The binder covers a largely basic surface of the bacterial phosphohistidine phosphatase SixA, where arginines and lysines lie alongside a tryptophan, several prolines and a few acidic side chains.

Target sequence: MLVVVRHTLYLLRHAKSSWDDPELSDRARPLAKRGRRAVALLGEHLRETAVAPDLVLCSSAVRAVETLEGVRDGLPPGVAVEIEDDLYSADAAALLERLRALREAVGSVMLVGHNPELEELAGELAGGGDPDARARVAAKYPTGGLATLAFEGTWRRLDRHDATLEAFAVPRELGR

Starting 73-residue minibinder: MKKLKRAKVEVFKDGRKIFTIDKEFDEDKLGKSISADITRSDVDVRVYKNEEDGSYYVENLDEDPFEINLTVE

Co-folded model of the target and the binder:
């Protein structure tokens, strides 16, 4: 019997961004006030559910970085973080290739990024999981949405339908 | 060769246009959101085709009550 490696993938869409300053480029737009509130709720959720990725990959967009920084107290101290410009403009296929490039010693990864590529990636990878969670992801992946996917096998061979969607948390439901 | 169409999506908040996206899309993949560039700007919209008359319409899936104008050519 071969030992099968289990990996966990957390897909976090950045929280709501601000449209208040028309002089900012899109990459530079920060979180809105309600986005900051959503991040506080997400941070408590990460702590309460003991989410502990081995690595965080984060888009370099200001709204993504601010999302990560806002939830950081809910993550393990000293968690490895990589801020990557390429995640700002990646499509779902590029995200999948980035995941396939992970060292297998990375047991779990959190990817902080954007739609539609996060929504598309979550939908493509999920071959099973809670039917209500899968339906919610297919209907709408809101800002601050957090999908948890798990699969057995290697990052290198990760493909469509290989993962189970284990959870989908959205900030609106966390603070109610 | 794919048959591509061009959509212009104008998004307004509180009466002010906050951005415009002008993008080619593959009509055969219409179930896929054309909000790729919009979601990088934090606006969730989807474009649909009415199969009975071939017209296009937009759905605002965002939490903000954006007003959205859609033109397809």
């Amino acid at each position: 019997m071969l030992v099968v490696v289990r990996h966990t993938l957390y897909l976090l869409r950045h929280a709501k961004s601000s449209w208040d300053d028309p002089e900012l480029s899109d990459r530079a737009r920060p979180l809105a006030k309600r986005g900051r509130r959503a991040v506080a709720l997400l941070g408590e959720h990460l702590r309460e559910t003991a989410v502990a990725p081995d690595l965080v990959l984060c888009s370099s967009a200001v709204r993504a970085v601010e999302t990560l920084e806002g939830v950081r107290d809910g993550l393990p101290p000293g968690v490895a973080v990589e801020i990557e410009d390429d995640l700002y403009s990646a499509d779902a296929a590029a995200l999948l290739e980035r995941l396939r490039a992970l060292r297998e010693a990375v047991g779990s990864v959190m990817l902080v990024g954007h739609n539609p590529e996060l929504e598309e990636l979550a939908g493509e990878l999920a071959g099973g999981g809670d039917p209500d969670a899968r339906a919610r992801v297919a209907a709408k992946y809101p800002t601050g949405g957090l999908a948890t996917l798990a699969f057995e096998g290697t990052w290198r061979r990760l493909d469509r339908h290989d993962a189970t969607l284990e959870a989908f948390a959205v900030p609106r439901e966390l603070g109610r | 060769m794919k048959k591509l169409k061009r959509a212009k999506v104008e998004v307004f908040k509180d009466g002010r246009k906050i951005f415009t996206i002008d993008k080619e899309f593959d009509e055969d993949k219409l179930g896929k959101s054309i909000s790729a560039d919009i979601t990088r700007s934090d606006v969730d919209v989807r474009v649909y085709k009415n199969e009975e008359d071939g017209s296009y319409y937009v759905e605002n899936l965002d939490e903000d009550p954006f007003e959205i104008n859609l033109t397809v050519e």

Every structure and outcome here is a computer prediction, with nothing measured at the bench. Mutations always refer to the binder, and each variant is made from and compared with the running best, initially the starting design.

What does A36T+T39H+D62E do to the interaction with the target?

Result: It loosens the predicted interaction. Beforehand, helix residue A36 rests on target P116, T39 has no steady partner, and loop residue D62 forms a salt bridge with target K16. The variant cannot be placed reliably, and no single mutation can be blamed.

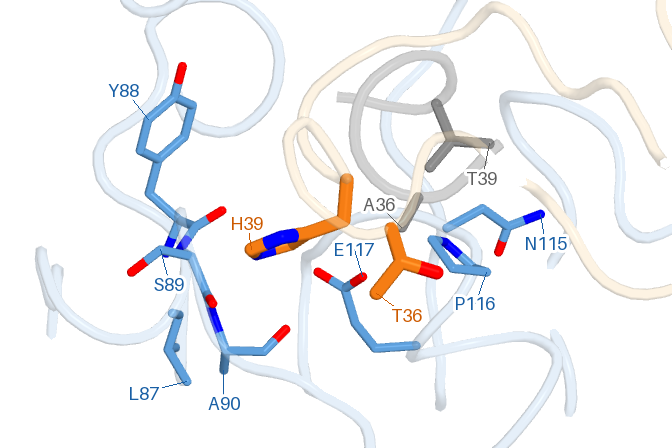
T39H and A36T are overlaid on the earlier pose near target Y88, N115 and P116, with old side chains gray, new ones orange and target residues blue. Dashes in these pictures mark polar contacts in a single prediction; some don't hold up in repeat predictions, and the text doesn't count them.

Would D64G be predicted to bind less well than the running best?

Result: Yes, far weaker binding is predicted. Loop residue D64 pairs with target K16 and R34, whereas the glycine variant has no dependable pose. Losing the charge probably matters, and extra loop flexibility may contribute.

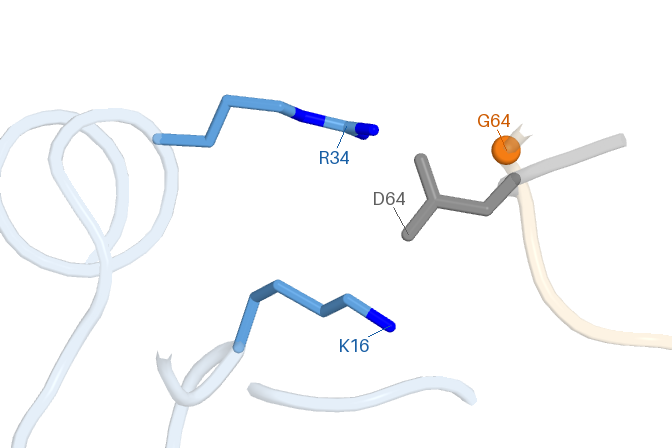
D64G is shown with target K16 and R34.

With R40V+D42W+D44L, would the complex be more or less stable?

Result: Much less stable, by prediction. Originally, R40 hydrogen-bonds through its backbone to target R29 and R63 and touches target Y88. D42 meets target H14 and S17, and D44 pairs with target R13. The variant's placement is uncertain, plausibly because three hydrophobic side chains suit this polar patch poorly.

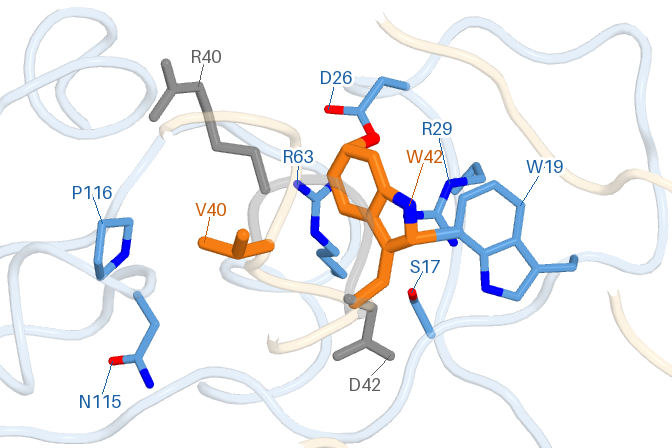
D42W and R40V appear among target S17, W19, R29 and R63.

Might R46L be expected to bind more poorly?

Result: No, better binding is expected, and it becomes the running best. Strand residue R46 hydrogen-bonds to the backbone of target A138 and A139, while leucine makes no lasting contact. Binder D42 also shifts its packing from target H14 to R63. These contacts do not readily explain the gain.

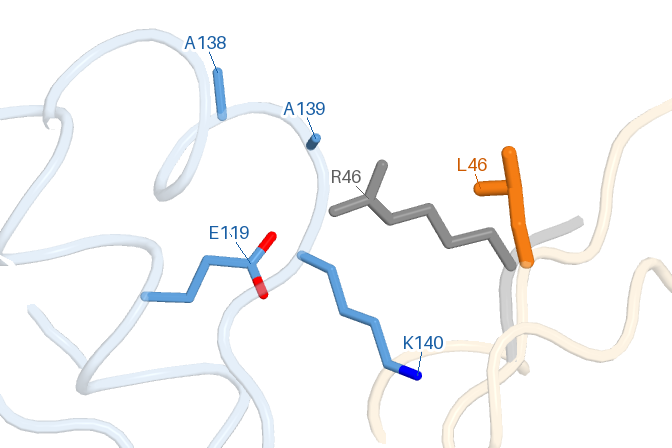
R46L is drawn near target A138, A139 and K140.

What does S41K do to the interaction?

Result: It tightens the modelled interaction and is carried forward with R46L. At this helix position, both residues lie against target W19 and make a backbone hydrogen bond to target R29. Lysine's longer chain may cover the tryptophan better, and binder A36 regains contact with target P116.

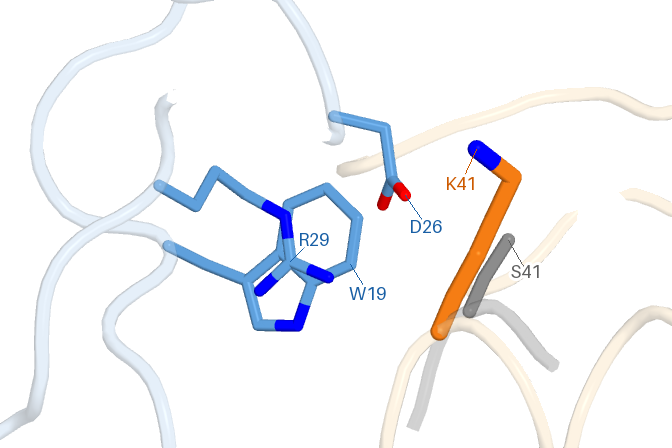
S41K is shown beside target W19, D26 and R29.

Would weaker binding be expected from P65G?

Result: Yes, weaker binding is expected. Neither residue steadily touches the target, so proline may act by stiffening its loop. Elsewhere, binder R40 loses its hydrogen bond to target A90, and the backbone of binder K41 switches from target R29 to W19.

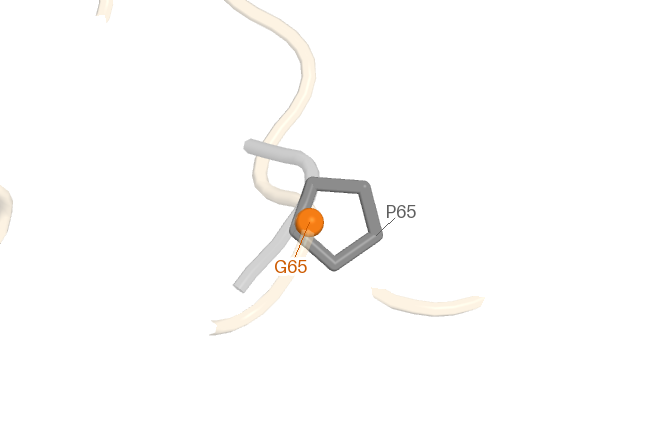
P65G appears with no target residue close enough to draw.

If R40Y went into the binder, would the complex be more or less stable?

Result: The computed complex is far less stable. R40 now forms a salt bridge with target E117 and hydrogen-bonds to the backbone of target Y88 and A90. Neutral tyrosine cannot supply that charge pairing, which may be why no convincing pose emerges.

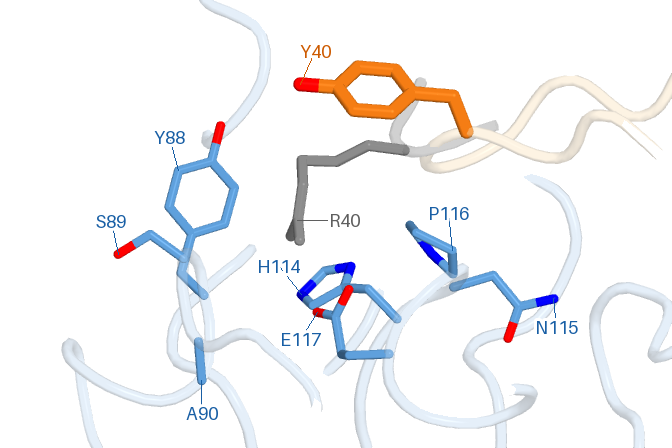
R40Y is drawn with target Y88, A90 and E117.

Might K41W+D42T+D44V be expected to bind more poorly?

Result: Yes, much poorer binding is expected. In the running best, K41 lies on target W19, D42 pairs with target R29 and R63, and D44 with target R13. The variant has no reliable placement. Removing both acids is a likely cause, so tryptophan at 41 cannot be judged separately.

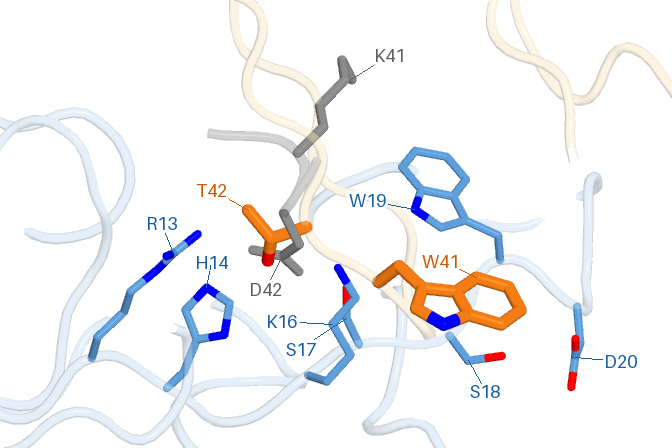
D42T and K41W are overlaid on the earlier pose near target H14, K16, S17 and W19.

What does F19E+E63H+F66N do to the interaction?

Result: It greatly loosens the predicted interaction. Strand residue F19 sits against target W19, loop residue E63 pairs with target R34 and R172, and F66 only grazes target K16. Afterwards the pose is uncertain, perhaps because aromatic packing and charge pairing are removed together.

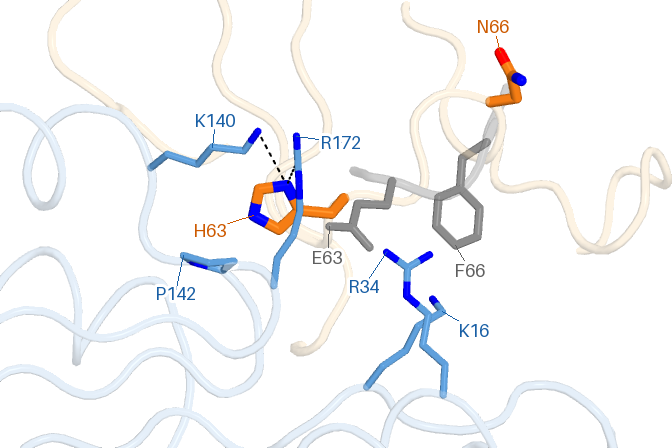
E63H and F66N are shown with target K16, R34 and R172.

Would E63D be predicted to bind less well?

Result: No, comparable binding is predicted, and E63 stays. The shorter acid keeps the salt bridge to target R172 but loses the one to target R34, suggesting that the latter is dispensable here. Contact with target P116 passes from binder A36 to R40.

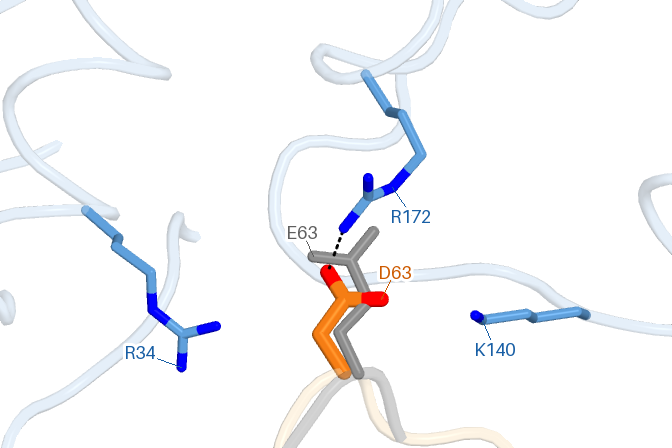
E63D appears beside target R34, K140 and R172.

With R40H+D44E+F66Y, would the complex be more or less stable?

Result: It is predicted to be much less stable. No trustworthy pose remains to inspect. Histidine is probably too short and too weakly charged to replace R40 against target E117, and glutamate may fit target R13 less well than D44 does. The effect of F66Y near target K16 cannot be separated.

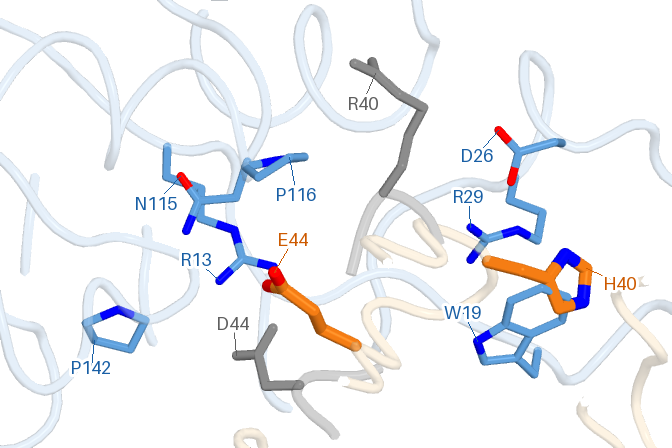
R40H and D44E are overlaid on the earlier pose near target R13, R29 and P116.

Might K41Y+L46R+F66Y be expected to bind more poorly?

Result: No, it is expected to bind better and becomes the running best. Y41 keeps the contacts with target W19 and R29 and adds packing against target D26. The restored R46 hydrogen-bonds to the backbone of target A139, and Y66 turns a glancing contact with target K16 into a hydrogen bond. Binder D62 gains a salt bridge to target R34, while R40 loses its bond to target A90. The new ring and hydroxyl may both help, but no mutation is isolated.

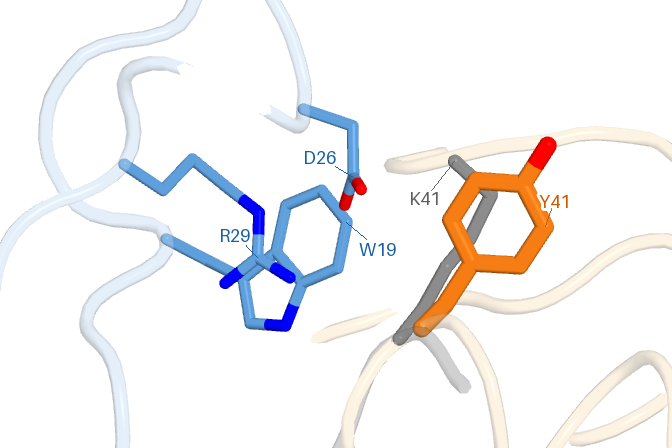
K41Y is drawn with target W19, D26 and R29.

What does A36S do to the interaction?

Result: Nothing notable; the predicted interaction holds, and A36 is kept. Both small side chains rest on target P116, and the added hydroxyl finds no new partner.

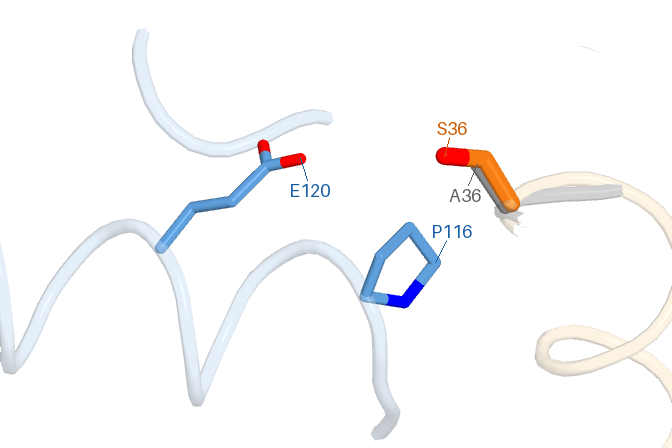
A36S is shown near target P116 and E120.

Would weaker binding be expected from F19D?

Result: Yes, far weaker binding is expected. Binder F19 packs against target W19, and with aspartate the binder cannot be confidently positioned. A small, charged side chain is presumably a poor cover for the indole ring, consistent with the earlier variant containing F19E.

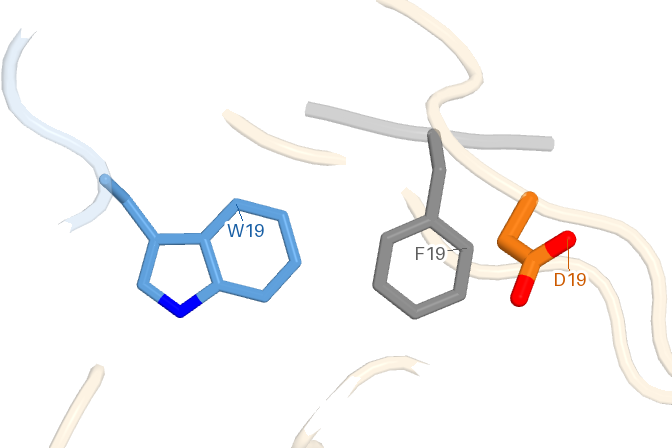
F19D appears beside target W19.

If D42F went into the binder, would the complex be more or less stable?

Result: Far less stable, as modelled. D42 now forms salt bridges with target R13 and K16, touches target H14 and hydrogen-bonds to target S17. Phenylalanine instead lies against target S18, W19 and R29, which apparently cannot replace that polar network. Binder D64 gains a bridge to target K16, but binder K13 loses target W19 and D62 loses target R34.

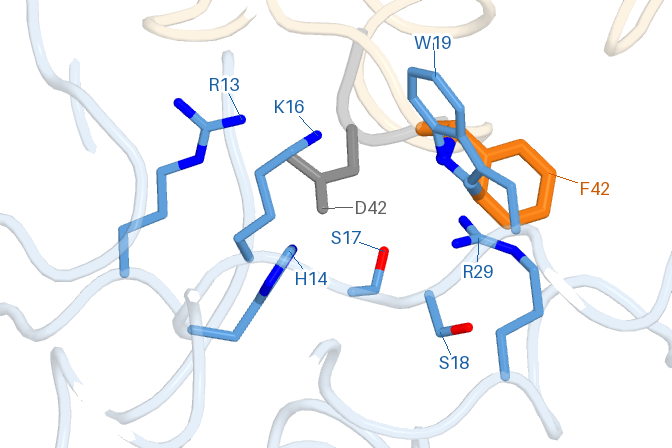
D42F is drawn among target R13, K16, S17, W19 and R29.

Might R40D be expected to bind more poorly?

Result: Yes, much poorer binding is expected. The salt bridge with target E117 gives way to two neighbouring negative charges, making repulsion a likely cause. Binder D42 also trades contacts with target K16 for others, including target R29 and R63, and Y41 loses target D26.

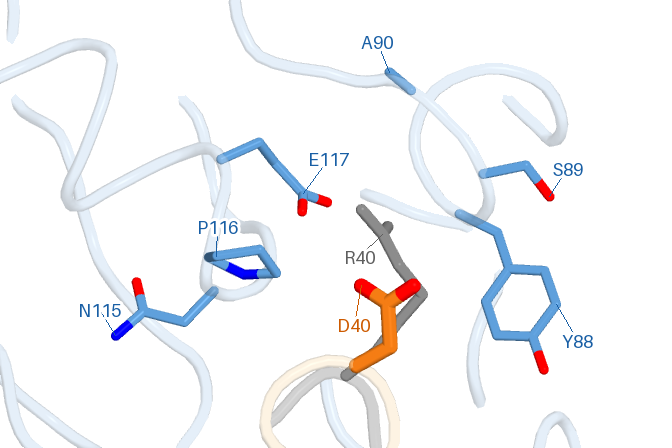
R40D is shown with target Y88, P116 and E117.

What does D42P+D44F+Y66R do to the interaction?

Result: It sharply loosens the predicted interaction. Both acids that pair with target R13 disappear, and a positive charge replaces the tyrosine bonded to target K16. Proline may also distort the loop. With the pose unresolved, the share of each is unknown.

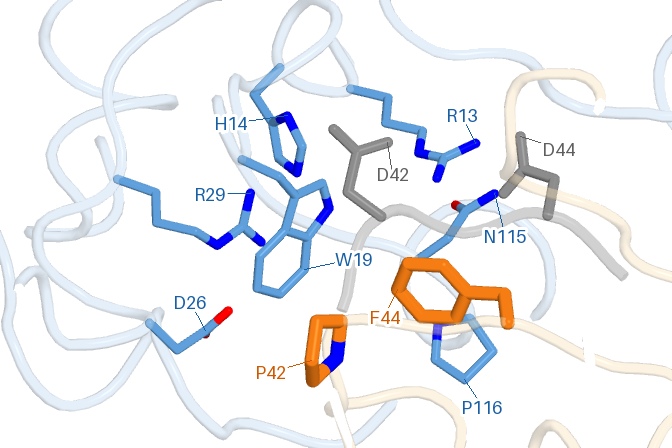
D42P and D44F are overlaid on the earlier pose near target R13, H14 and R29.

The best design overall is the K41Y+L46R+F66Y variant. Because position 46 returns to arginine, it differs from the start only by S41Y+F66Y. Its interface is modelled with confidence, and its predicted binding is far better than that of the starting design.

Final sequence: MKKLKRAKVEVFKDGRKIFTIDKEFDEDKLGKSISADITRYDVDVRVYKNEEDGSYYVENLDEDPYEINLTVE

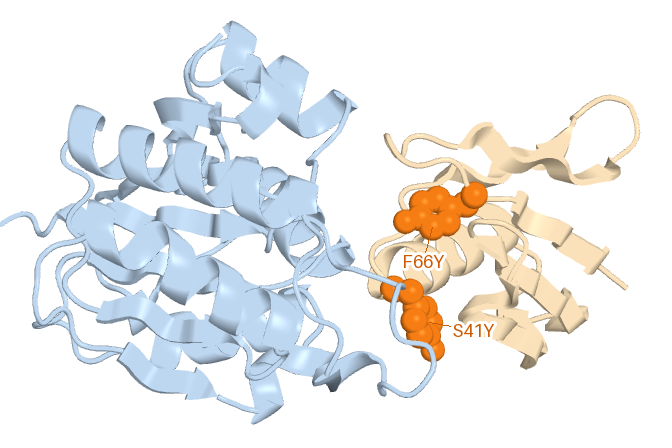
The whole final complex shows the target in pale blue and the binder in pale orange, with side chains that differ from the start as orange spheres.

The predictions favor an interface built on binder positions 40 to 42: arginine at 40 facing target E117, a larger side chain such as lysine or tyrosine at 41 against target W19, and aspartate at 42 among the target's basic and polar groups. They also favor phenylalanine at 19 on target W19, aspartate at 64 near target R34, and proline over glycine at 65. Aspartate at 44 and tyrosine at 66 look useful, though that evidence comes only from combined mutations.

There is predicted latitude for alanine or serine at 36 and either acid at 63, while the preference at 46 is unsettled. The changes to avoid are an acid at 19 or 40, loss of the arginine at 40, bulky hydrophobic residues at 42, and stripping acids from the loops that face the target's arginines and lysines.